Substitutions in an antibody Fv designed against NarL

The starting design is an antibody Fv modelled against a largely beta-stranded face of the nitrate/nitrite response regulator protein NarL from Bacteroidota. Every structure here is computed, and every binding outcome is inferred from those models rather than measured.

Target sequence: MGVALHANNSHMKNTFYPDFKYPVADLSAYSLAIGVFVISLKSDEIIQFKPKDAISFKMWLEKYNVRNVDEEEC

Starting design: VH: QVQLQQSGPRLVRPSQTLSLTCAISGDSITSRFLKWNWIRQSPSRGLEWLGYTMYSSRWRNDYAVSVKSRITVNPDTSRNQFTLQLNSVTPEDTALYYCARGYFATLADYWGQGTLVTVSS VL: QSALTQPASVSGSPGQSITISCTGTSSDDVGLNVVSWYQQHPDKAPKVLLYYVIRRPSGVSSRFSGSKSGNTASLTISGLQAEDQADYHCSSLAKGNQYVFGGGTKLTVL

Co-folded model of the target and the binder:
Amino acid sequence: MGVALHANNSHMKNTFYPDFKYPVADLSAYSLAIGVFVISLKSDEIIQFKPKDAISFKMWLEKYNVRNVDEEEC
Amino acid sequence: QVQLQQSGPRLVRPSQTLSLTCAISGDSITSRFLKWNWIRQSPSRGLEWLGYTMYSSRWRNDYAVSVKSRITVNPDTSRNQFTLQLNSVTPEDTALYYCARGYFATLADYWGQGTLVTVSS
Amino acid sequence: QSALTQPASVSGSPGQSITISCTGTSSDDVGLNVVSWYQQHPDKAPKVLLYYVIRRPSGVSSRFSGSKSGNTASLTISGLQAEDQADYHCSSLAKGNQYVFGGGTKLTVL
């Protein structure tokens, strides 16, 4: 874990996807179930979100490097 | 292949502590997003999730509200196993106990063989 | 604790399709998206059939399928076979990382 992430976390605490109540800085990883994103917060709480535009939301998660656990499934 | 092997005593007296162990093979107890669960089954209550431990930069636990005051789930990384401790048991704790691996949001994709624990005088 | 309701029993004849429901008992806008289904034969540990409502692990027959509508998830078994006679359980993740099970459904194949 790098020390340089502190400054980036400050900006990410104010970065939100429309109608999504968590800033991207709170997000750890996600999995996709039938048009619903199952998301682990950094607190390890699991939340669910159904965006109106799943492609747009997935691209937003990828832009901020939120980990997709489906690609790492054993 | 992931396998979960349970051990522990099958008879426990009321007011004592129930202790069970689950040994993991084919996986590491510290693997990310894995949850190491205890689940029990009785004729009167069916399947009931009790709690888990997981490693995410540190050990975390979540416990079912019904047992939260009496339960502890502890990892043992050196032996790649985890334990259930349930304090102050009563005959209502008589059940078939399972350990199970959860992944991310799923509860139990692999199950131990089960241990029937009887709580009686 | 358990907010999931299943029928106590269902029955069907070989070759038929049957459906087992799993219904949430409280209004929860996100409540049934992480439903798993388990099959349990007598004296055996449960075995996962489906997770995330529709996903089938490797090795599980395509005769088992899942769906969700409103506050009810469903397991459908097509081409019913004698070995499908078992107990079936659903589970889901509730608020506060609380996992809950349905009461279970005994399937009898006539």

Numbering runs sequentially along each chain and follows no antibody scheme. Heavy-chain Phe104, in CDR-H3, lies across target Ala29, Tyr30, Ser31, Val38, Ser40 and Val69, with heavy-chain Phe33 beside it. Heavy-chain Met54, Ser56 and Arg60 gather around Asp44 in a target loop. Light-chain CDR-L2 covers target Ser31 to Ile34 and reaches Asp70, while light-chain Asn33 meets target Val36 and Gln48. Each step alters the best design so far, called the template, and is compared with it. Substitutions carry forward only when a variant becomes the template.

Heavy-chain Arg60His with light-chain Ile54Phe is predicted to impair binding severely. In the template, Arg60 forms a salt bridge with target Asp44 and a hydrogen bond to the backbone of target Ser43, and Ile54 rests on target Ile34. Histidine is shorter and mostly uncharged, so it may be a poor partner for the acidic loop. The variant cannot be placed reliably, which leaves its contacts unknown.

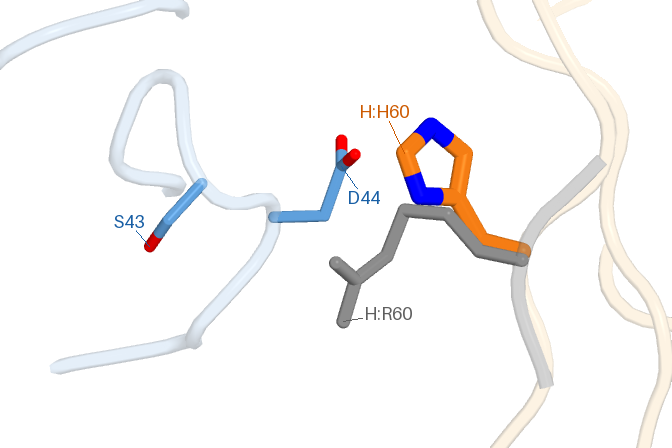
Heavy-chain Arg60His near target Ser43 and Asp44, with the variant overlaid on the template's pose, the old side chain in gray, the new one in orange and target residues in blue. In every panel, a dashed line is a polar contact in that particular model; only those that persist from model to model count as bonds in the text.

Pairing heavy-chain Arg60Ser with light-chain Leu93Asp is expected to give a much weaker binder. Serine has neither the reach nor the charge for the salt bridge to target Asp44, and aspartate puts a charge where leucine lay against target Ile46. Either could be costly, but again there is no dependable model of the complex.

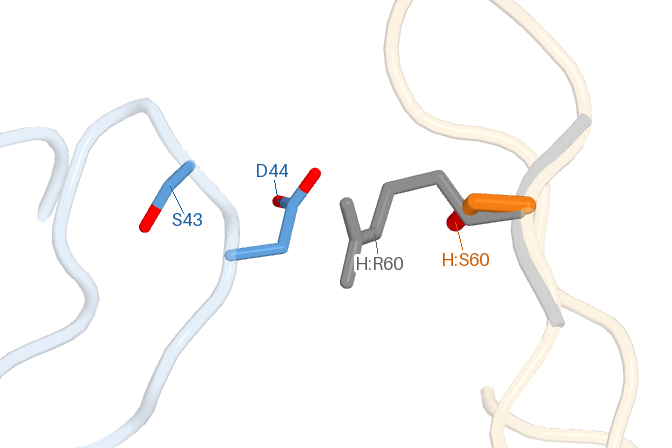
Heavy-chain Arg60Ser near target Ser43 and Asp44, with the variant overlaid on the template's pose.

With heavy-chain Tyr103Phe and Phe104Leu, the design is predicted to bind worse. Phe103 settles against target Val69, which the tyrosine only grazed, but Leu104 makes just glancing contact where the ring lay broadly across the target. Light-chain Leu93 also leaves target Ile46. Leucine appears too small to cover this patch.

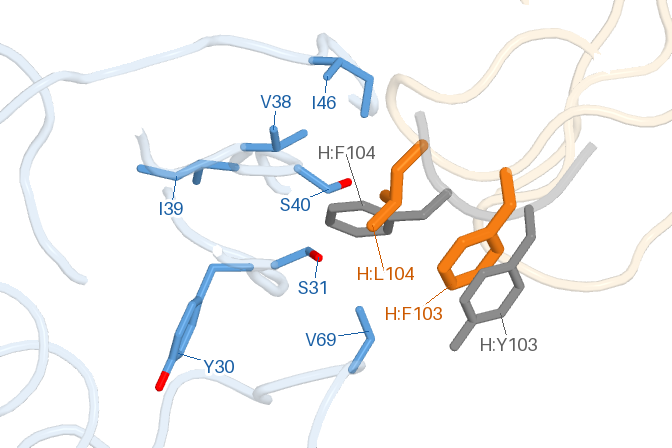
Heavy-chain Phe104Leu and Tyr103Phe with target Tyr30, Ser31, Val38, Ile39, Ser40, Ile46 and Val69.

Heavy-chain Arg60Gln and Ala105Leu together are expected to reduce affinity sharply. Glutamine removes the charge facing target Asp44, and leucine adds bulk where alanine just reached target Val38 and Ile46. Crowding is possible, although the variant's placement is too uncertain to show it.

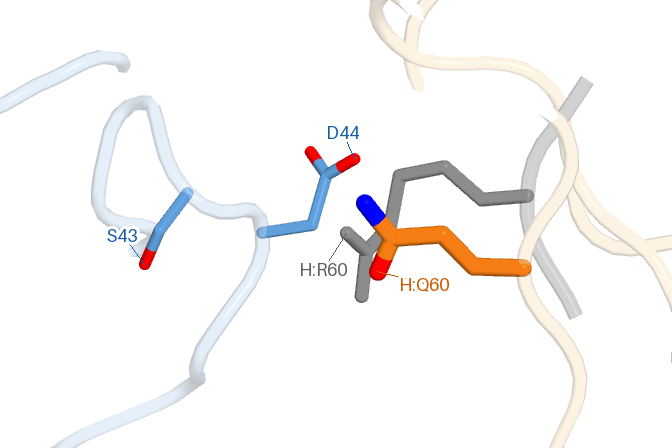
Heavy-chain Arg60Gln beside target Ser43 and Asp44.

Light-chain Val30Thr and Val35Ala leave predicted binding about the same. Neither valine has a lasting contact with the target. The backbone of Thr30 gains a hydrogen bond to target Gln48, with no evident net benefit, and Ala35 stays out of the interface. The starting design remains the template.

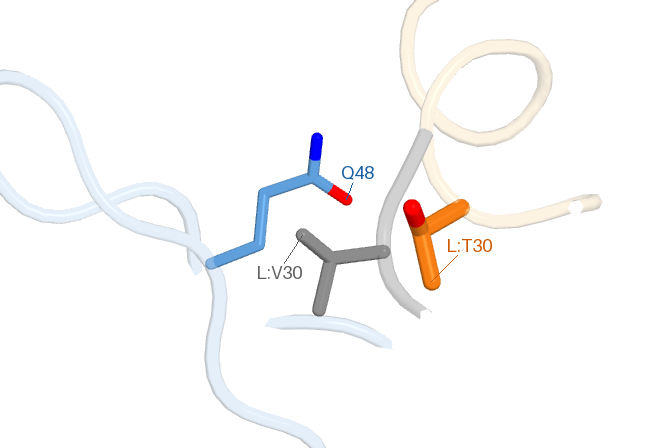
Light-chain Val30Thr beside target Gln48.

Heavy-chain Thr106Arg with light-chain Gly96Ser is predicted to improve binding. Neither position holds a steady contact before or after, so the contacts do not explain the gain. Added positive charge might suit the target's acidic residues, or serine might stiffen CDR-L3, but these are conjectures. Both substitutions enter the template.

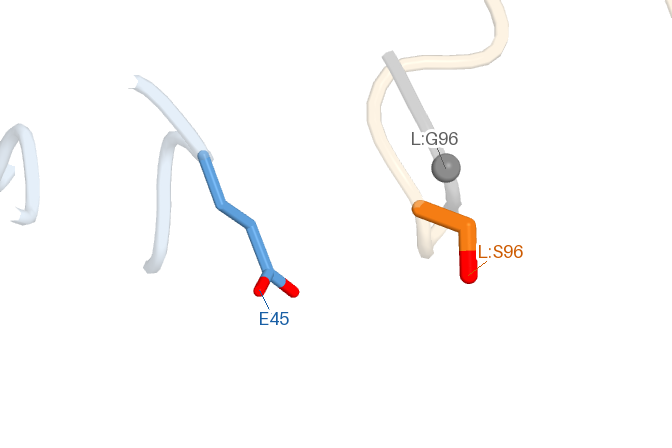
Light-chain Gly96Ser near target Glu45.

A variant carrying light-chain Asn33Leu and Asn97Asp is predicted to bind far worse. Leu33 still lies against target Val36 and Gln48 but cannot make the asparagine's hydrogen bond to Gln48. In this template, Asn97 hydrogen-bonds to the backbone of target Asp44 and Ile46 and touches Glu45, whereas Asp97 merely brushes Ile46. Aspartate lacks the amide's hydrogen-bond donor and is probably repelled by this acidic stretch.

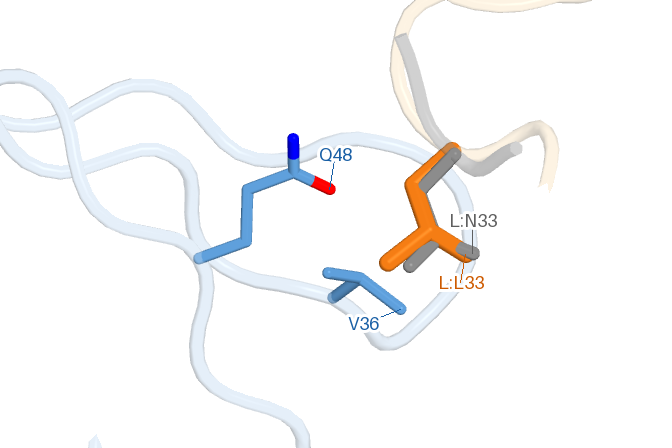
Light-chain Asn33Leu with target Val36 and Gln48.

Combining heavy-chain Phe33Ile and Phe104Tyr is expected to reduce affinity. Tyr104 keeps most of the ring's contacts and adds hydrogen bonds to the backbone of target Ala29, Val38 and Ser40. Ile33, however, only skims the surface where phenylalanine sat against target Ala29, Arg67 and Val69, and light-chain Arg55 loses its salt bridge to target Asp70. The new hydrogen bonds apparently do not offset these losses.

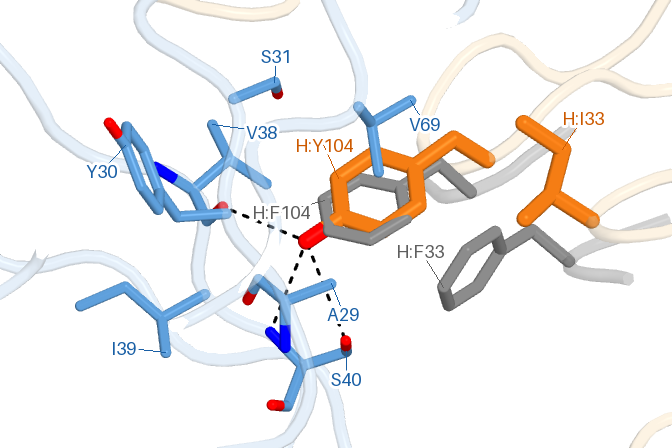
Heavy-chain Phe104Tyr and Phe33Ile with target Ala29 to Ser31, Val38 to Ser40, and Val69.

Heavy-chain Phe33Leu plus light-chain Asn97Asp is expected to be a much weaker binder. Like isoleucine, Leu33 makes only faint contact in place of the ring, and Asp97 again gives up the bonds to the target backbone. The salt bridge from heavy-chain Arg60 to target Asp44 also disappears, as does the contact between light-chain Leu93 and target Ile46.

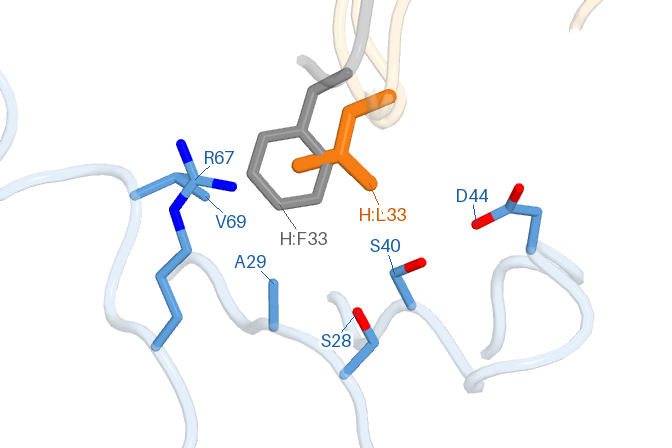
Heavy-chain Phe33Leu with target Ser28, Ala29, Ser40, Asp44, Arg67 and Val69.

The step to heavy-chain Arg60Gln and Phe104Met is predicted to impair binding. Gln60 hydrogen-bonds to the backbone of target Ser43 but has no salt bridge to Asp44. Met104 retains target Tyr30, Val38, Ser40 and Val69 while losing Ala29 and Ser31. Each seems a partial replacement. Because this variant has a defined pose, losing Arg60 need not by itself unseat the antibody.

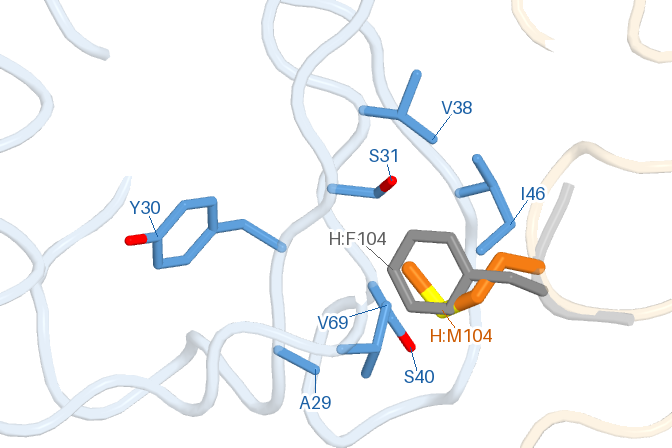
Heavy-chain Phe104Met with target Ala29 to Ser31, Val38, Ser40, Ile46 and Val69.

Heavy-chain Tyr103Leu and light-chain Tyr52Trp are expected to reduce affinity greatly. Leu103 loses the tyrosine's slight contact with target Val69 and Glu72, while Trp52 sits on target Ser31 and Ala33 as its predecessor did. Heavy-chain Ser56 also loses its hydrogen bond to target Asp44. These modest changes do not fully explain so large a drop.

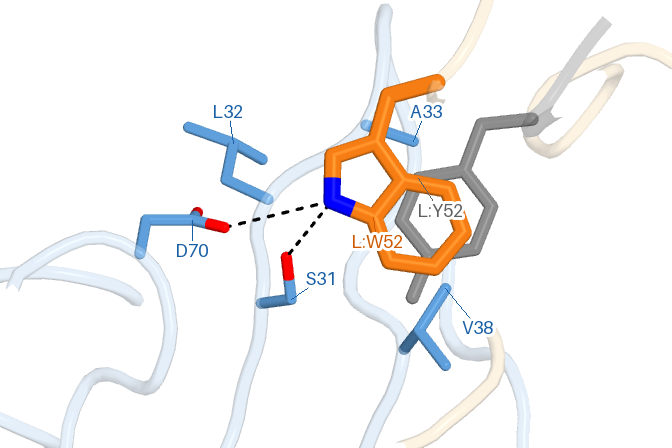
Light-chain Tyr52Trp with target Ser31, Leu32, Ala33, Val38 and Asp70.

With heavy-chain Ser56Thr and light-chain Asn97Arg, the Fv is predicted to bind worse. Thr56 keeps the hydrogen bond to target Asp44 and fits more closely against it. Arg97 trades the asparagine's backbone bonds for a salt bridge to target Glu45. Meanwhile heavy-chain Arg60 loses its own salt bridge, heavy-chain Phe33 leaves target Arg67, and light-chain Leu93 leaves target Ile46. A complementary charge seems not to replace the fit of the short amide.

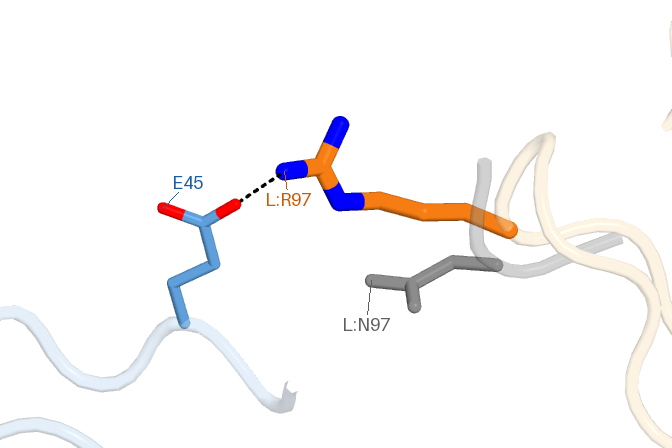
Light-chain Asn97Arg beside target Glu45, with the template overlaid on the variant's pose.

Heavy-chain Arg32Tyr together with Phe104Asn is predicted to impair binding heavily. Tyr32 removes a positive charge close to target Arg67, which might be helpful alone. Asn104, though, hydrogen-bonds to target Ser40 and stays snug only against Val69. A small polar side chain probably leaves too much of the central patch uncovered.

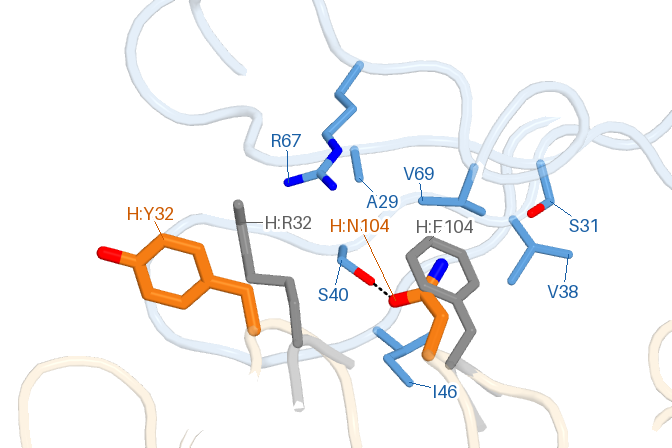
Heavy-chain Phe104Asn and Arg32Tyr with target Ala29, Ser31, Val38, Ser40, Ile46, Arg67 and Val69.

Light-chain Val53Phe and Arg55Phe yield what is expected to be a far weaker binder. Val53 lies against target Ile34, and Arg55 bonds to the backbone of target Leu32 and pairs with Asp70. Neither phenylalanine keeps a steady contact. The antibody shifts, also losing the hydrogen bond from heavy-chain Ser56 to target Asp44, which suggests that this part of CDR-L2 helps set the pose.

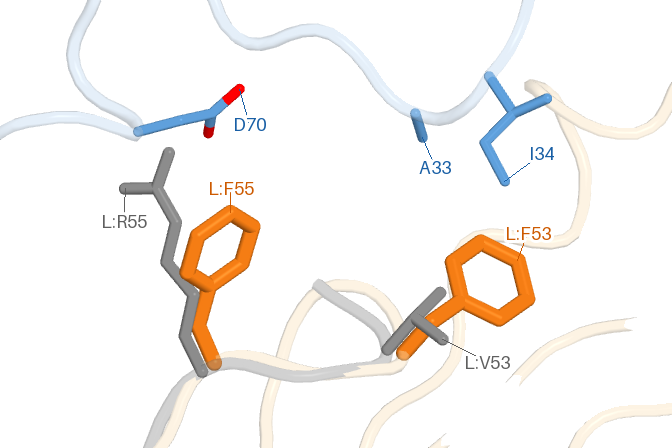
Light-chain Arg55Phe and Val53Phe near target Ala33, Ile34 and Asp70, with the template overlaid on the variant's pose.

Heavy-chain Lys35Arg and light-chain Gly31Trp are expected to enhance affinity. Lys35 only grazed target Ile46, whereas Arg35 donates a hydrogen bond to the backbone of target Asp44. Trp31 spreads over target Ile46, Ile47 and Gln48, where glycine had no stable contact. The larger buried surface and the new bond may both contribute, and both substitutions join the template.

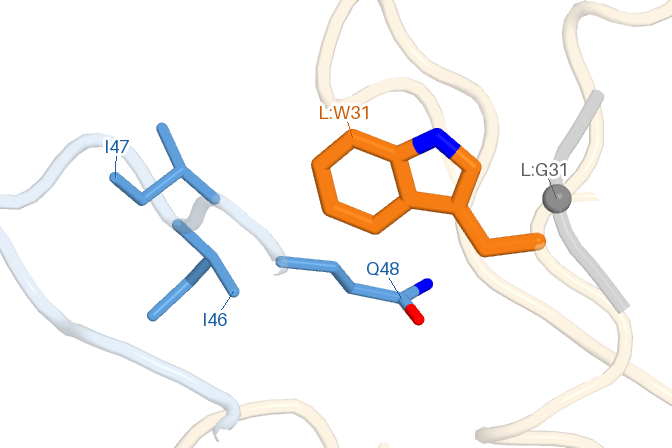
Light-chain Gly31Trp with target Ile46, Ile47 and Gln48.

Introducing light-chain Arg55Asp and Asn97Asp is predicted to impair binding. Asp55 loses the arginine's hydrogen bond to the backbone of target Leu32, and Asp97 loses the asparagine's bond to that of target Ile46. Light-chain Trp31 also comes away from target Ile46 and Ile47. Both acids are introduced near acidic parts of the target, so repulsion is a plausible cause.

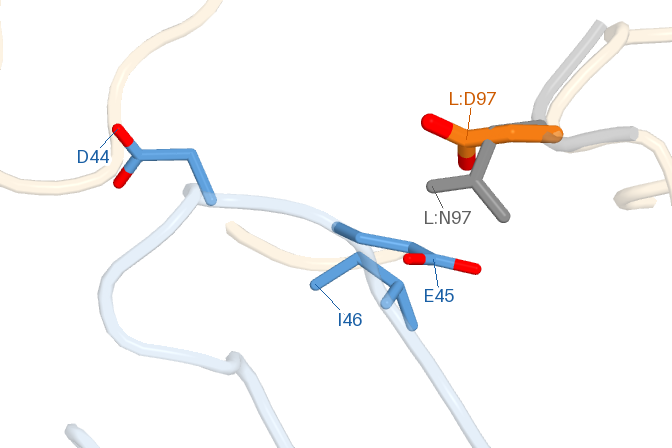
Light-chain Asn97Asp with target Asp44, Glu45 and Ile46.

The variant with heavy-chain Phe33Trp and light-chain Val53Phe is expected to be a weaker binder. Trp33 keeps target Ala29, Arg67 and Val69, and Phe53 keeps target Ile34. Among the changes elsewhere, light-chain Trp31 loses target Ile46 and Ile47, and heavy-chain Arg60 loses target Ser43. The larger rings gain no partners and may disturb the fit at a distance.

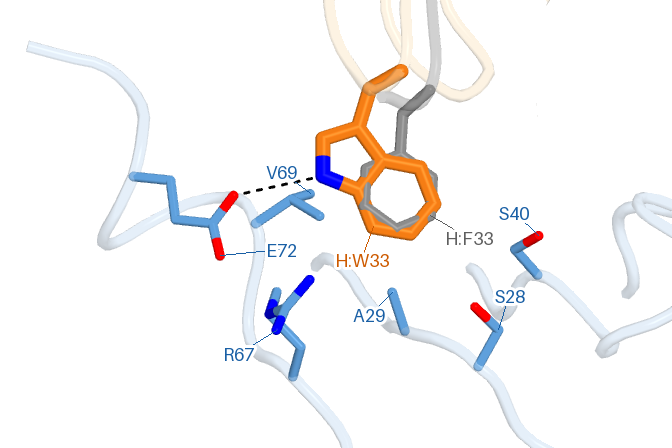
Heavy-chain Phe33Trp with target Ser28, Ala29, Ser40, Arg67, Val69 and Glu72.

Heavy-chain Met54Leu with light-chain Ile54Thr is predicted to bind better. The leucine rests against target Asp44 as methionine did. The threonine touches target Ile34 less than isoleucine did, but light-chain Asn33 and framework Lys68 now close in on that residue. The smaller side chain may let its neighbours settle, although neither substitution is tested alone. Both are kept.

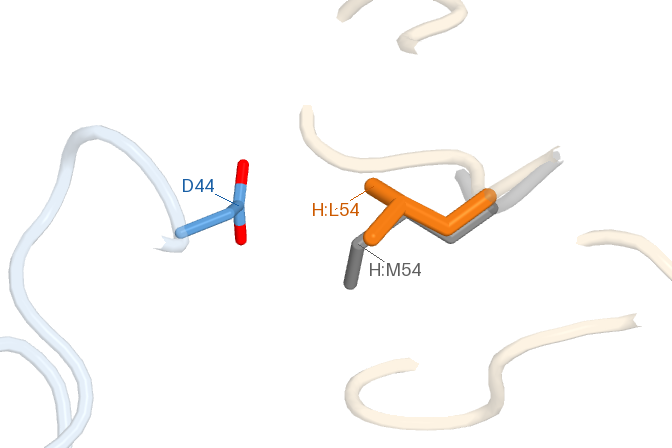
Heavy-chain Met54Leu beside target Asp44.

This template is the best design overall and is predicted to bind far better than the start, with a confidently modelled interface. It carries heavy-chain Lys35Arg, Met54Leu and Thr106Arg, and light-chain Gly31Trp, Ile54Thr and Gly96Ser.

Final design: VH: QVQLQQSGPRLVRPSQTLSLTCAISGDSITSRFLRWNWIRQSPSRGLEWLGYTLYSSRWRNDYAVSVKSRITVNPDTSRNQFTLQLNSVTPEDTALYYCARGYFARLADYWGQGTLVTVSS VL: QSALTQPASVSGSPGQSITISCTGTSSDDVWLNVVSWYQQHPDKAPKVLLYYVTRRPSGVSSRFSGSKSGNTASLTISGLQAEDQADYHCSSLAKSNQYVFGGGTKLTVL

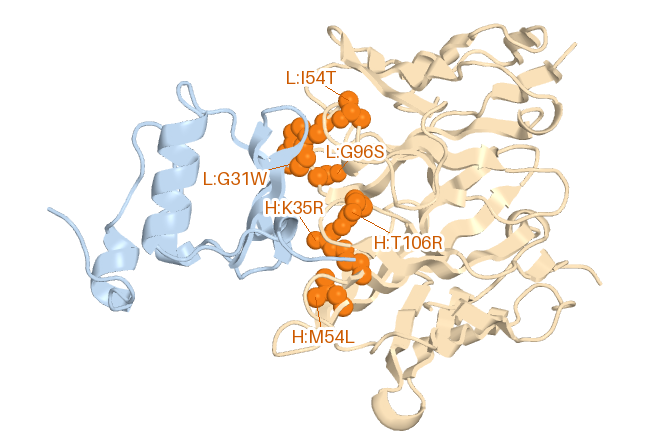
The whole final complex, with the target in pale blue, the binder in pale orange and the side chains that differ from the start as orange spheres.

Substitutions always come in pairs here, so preferences at single positions are inferences. The predictions favor phenylalanine at heavy-chain 104 and 33, covering the target patch around Ala29, Val38 and Val69, and a broad ring at light-chain 31 over target Ile46 to Gln48. Around target Asp44 and the adjoining backbone they favor positive charge and hydrogen-bond donors, supplied by heavy-chain Arg35, Ser56 and Arg60 and light-chain Asn97. On the other flank they favor light-chain Arg55 facing target Leu32 and Asp70, light-chain Tyr52 on target Ser31, light-chain Asn33 bonded to target Gln48, and compact side chains at light-chain 53 and 54 beside target Ile34. They disfavor aspartate at light-chain 55, 93 or 97, non-aromatic replacements for the central phenylalanines, and extra bulk where a side chain already fits.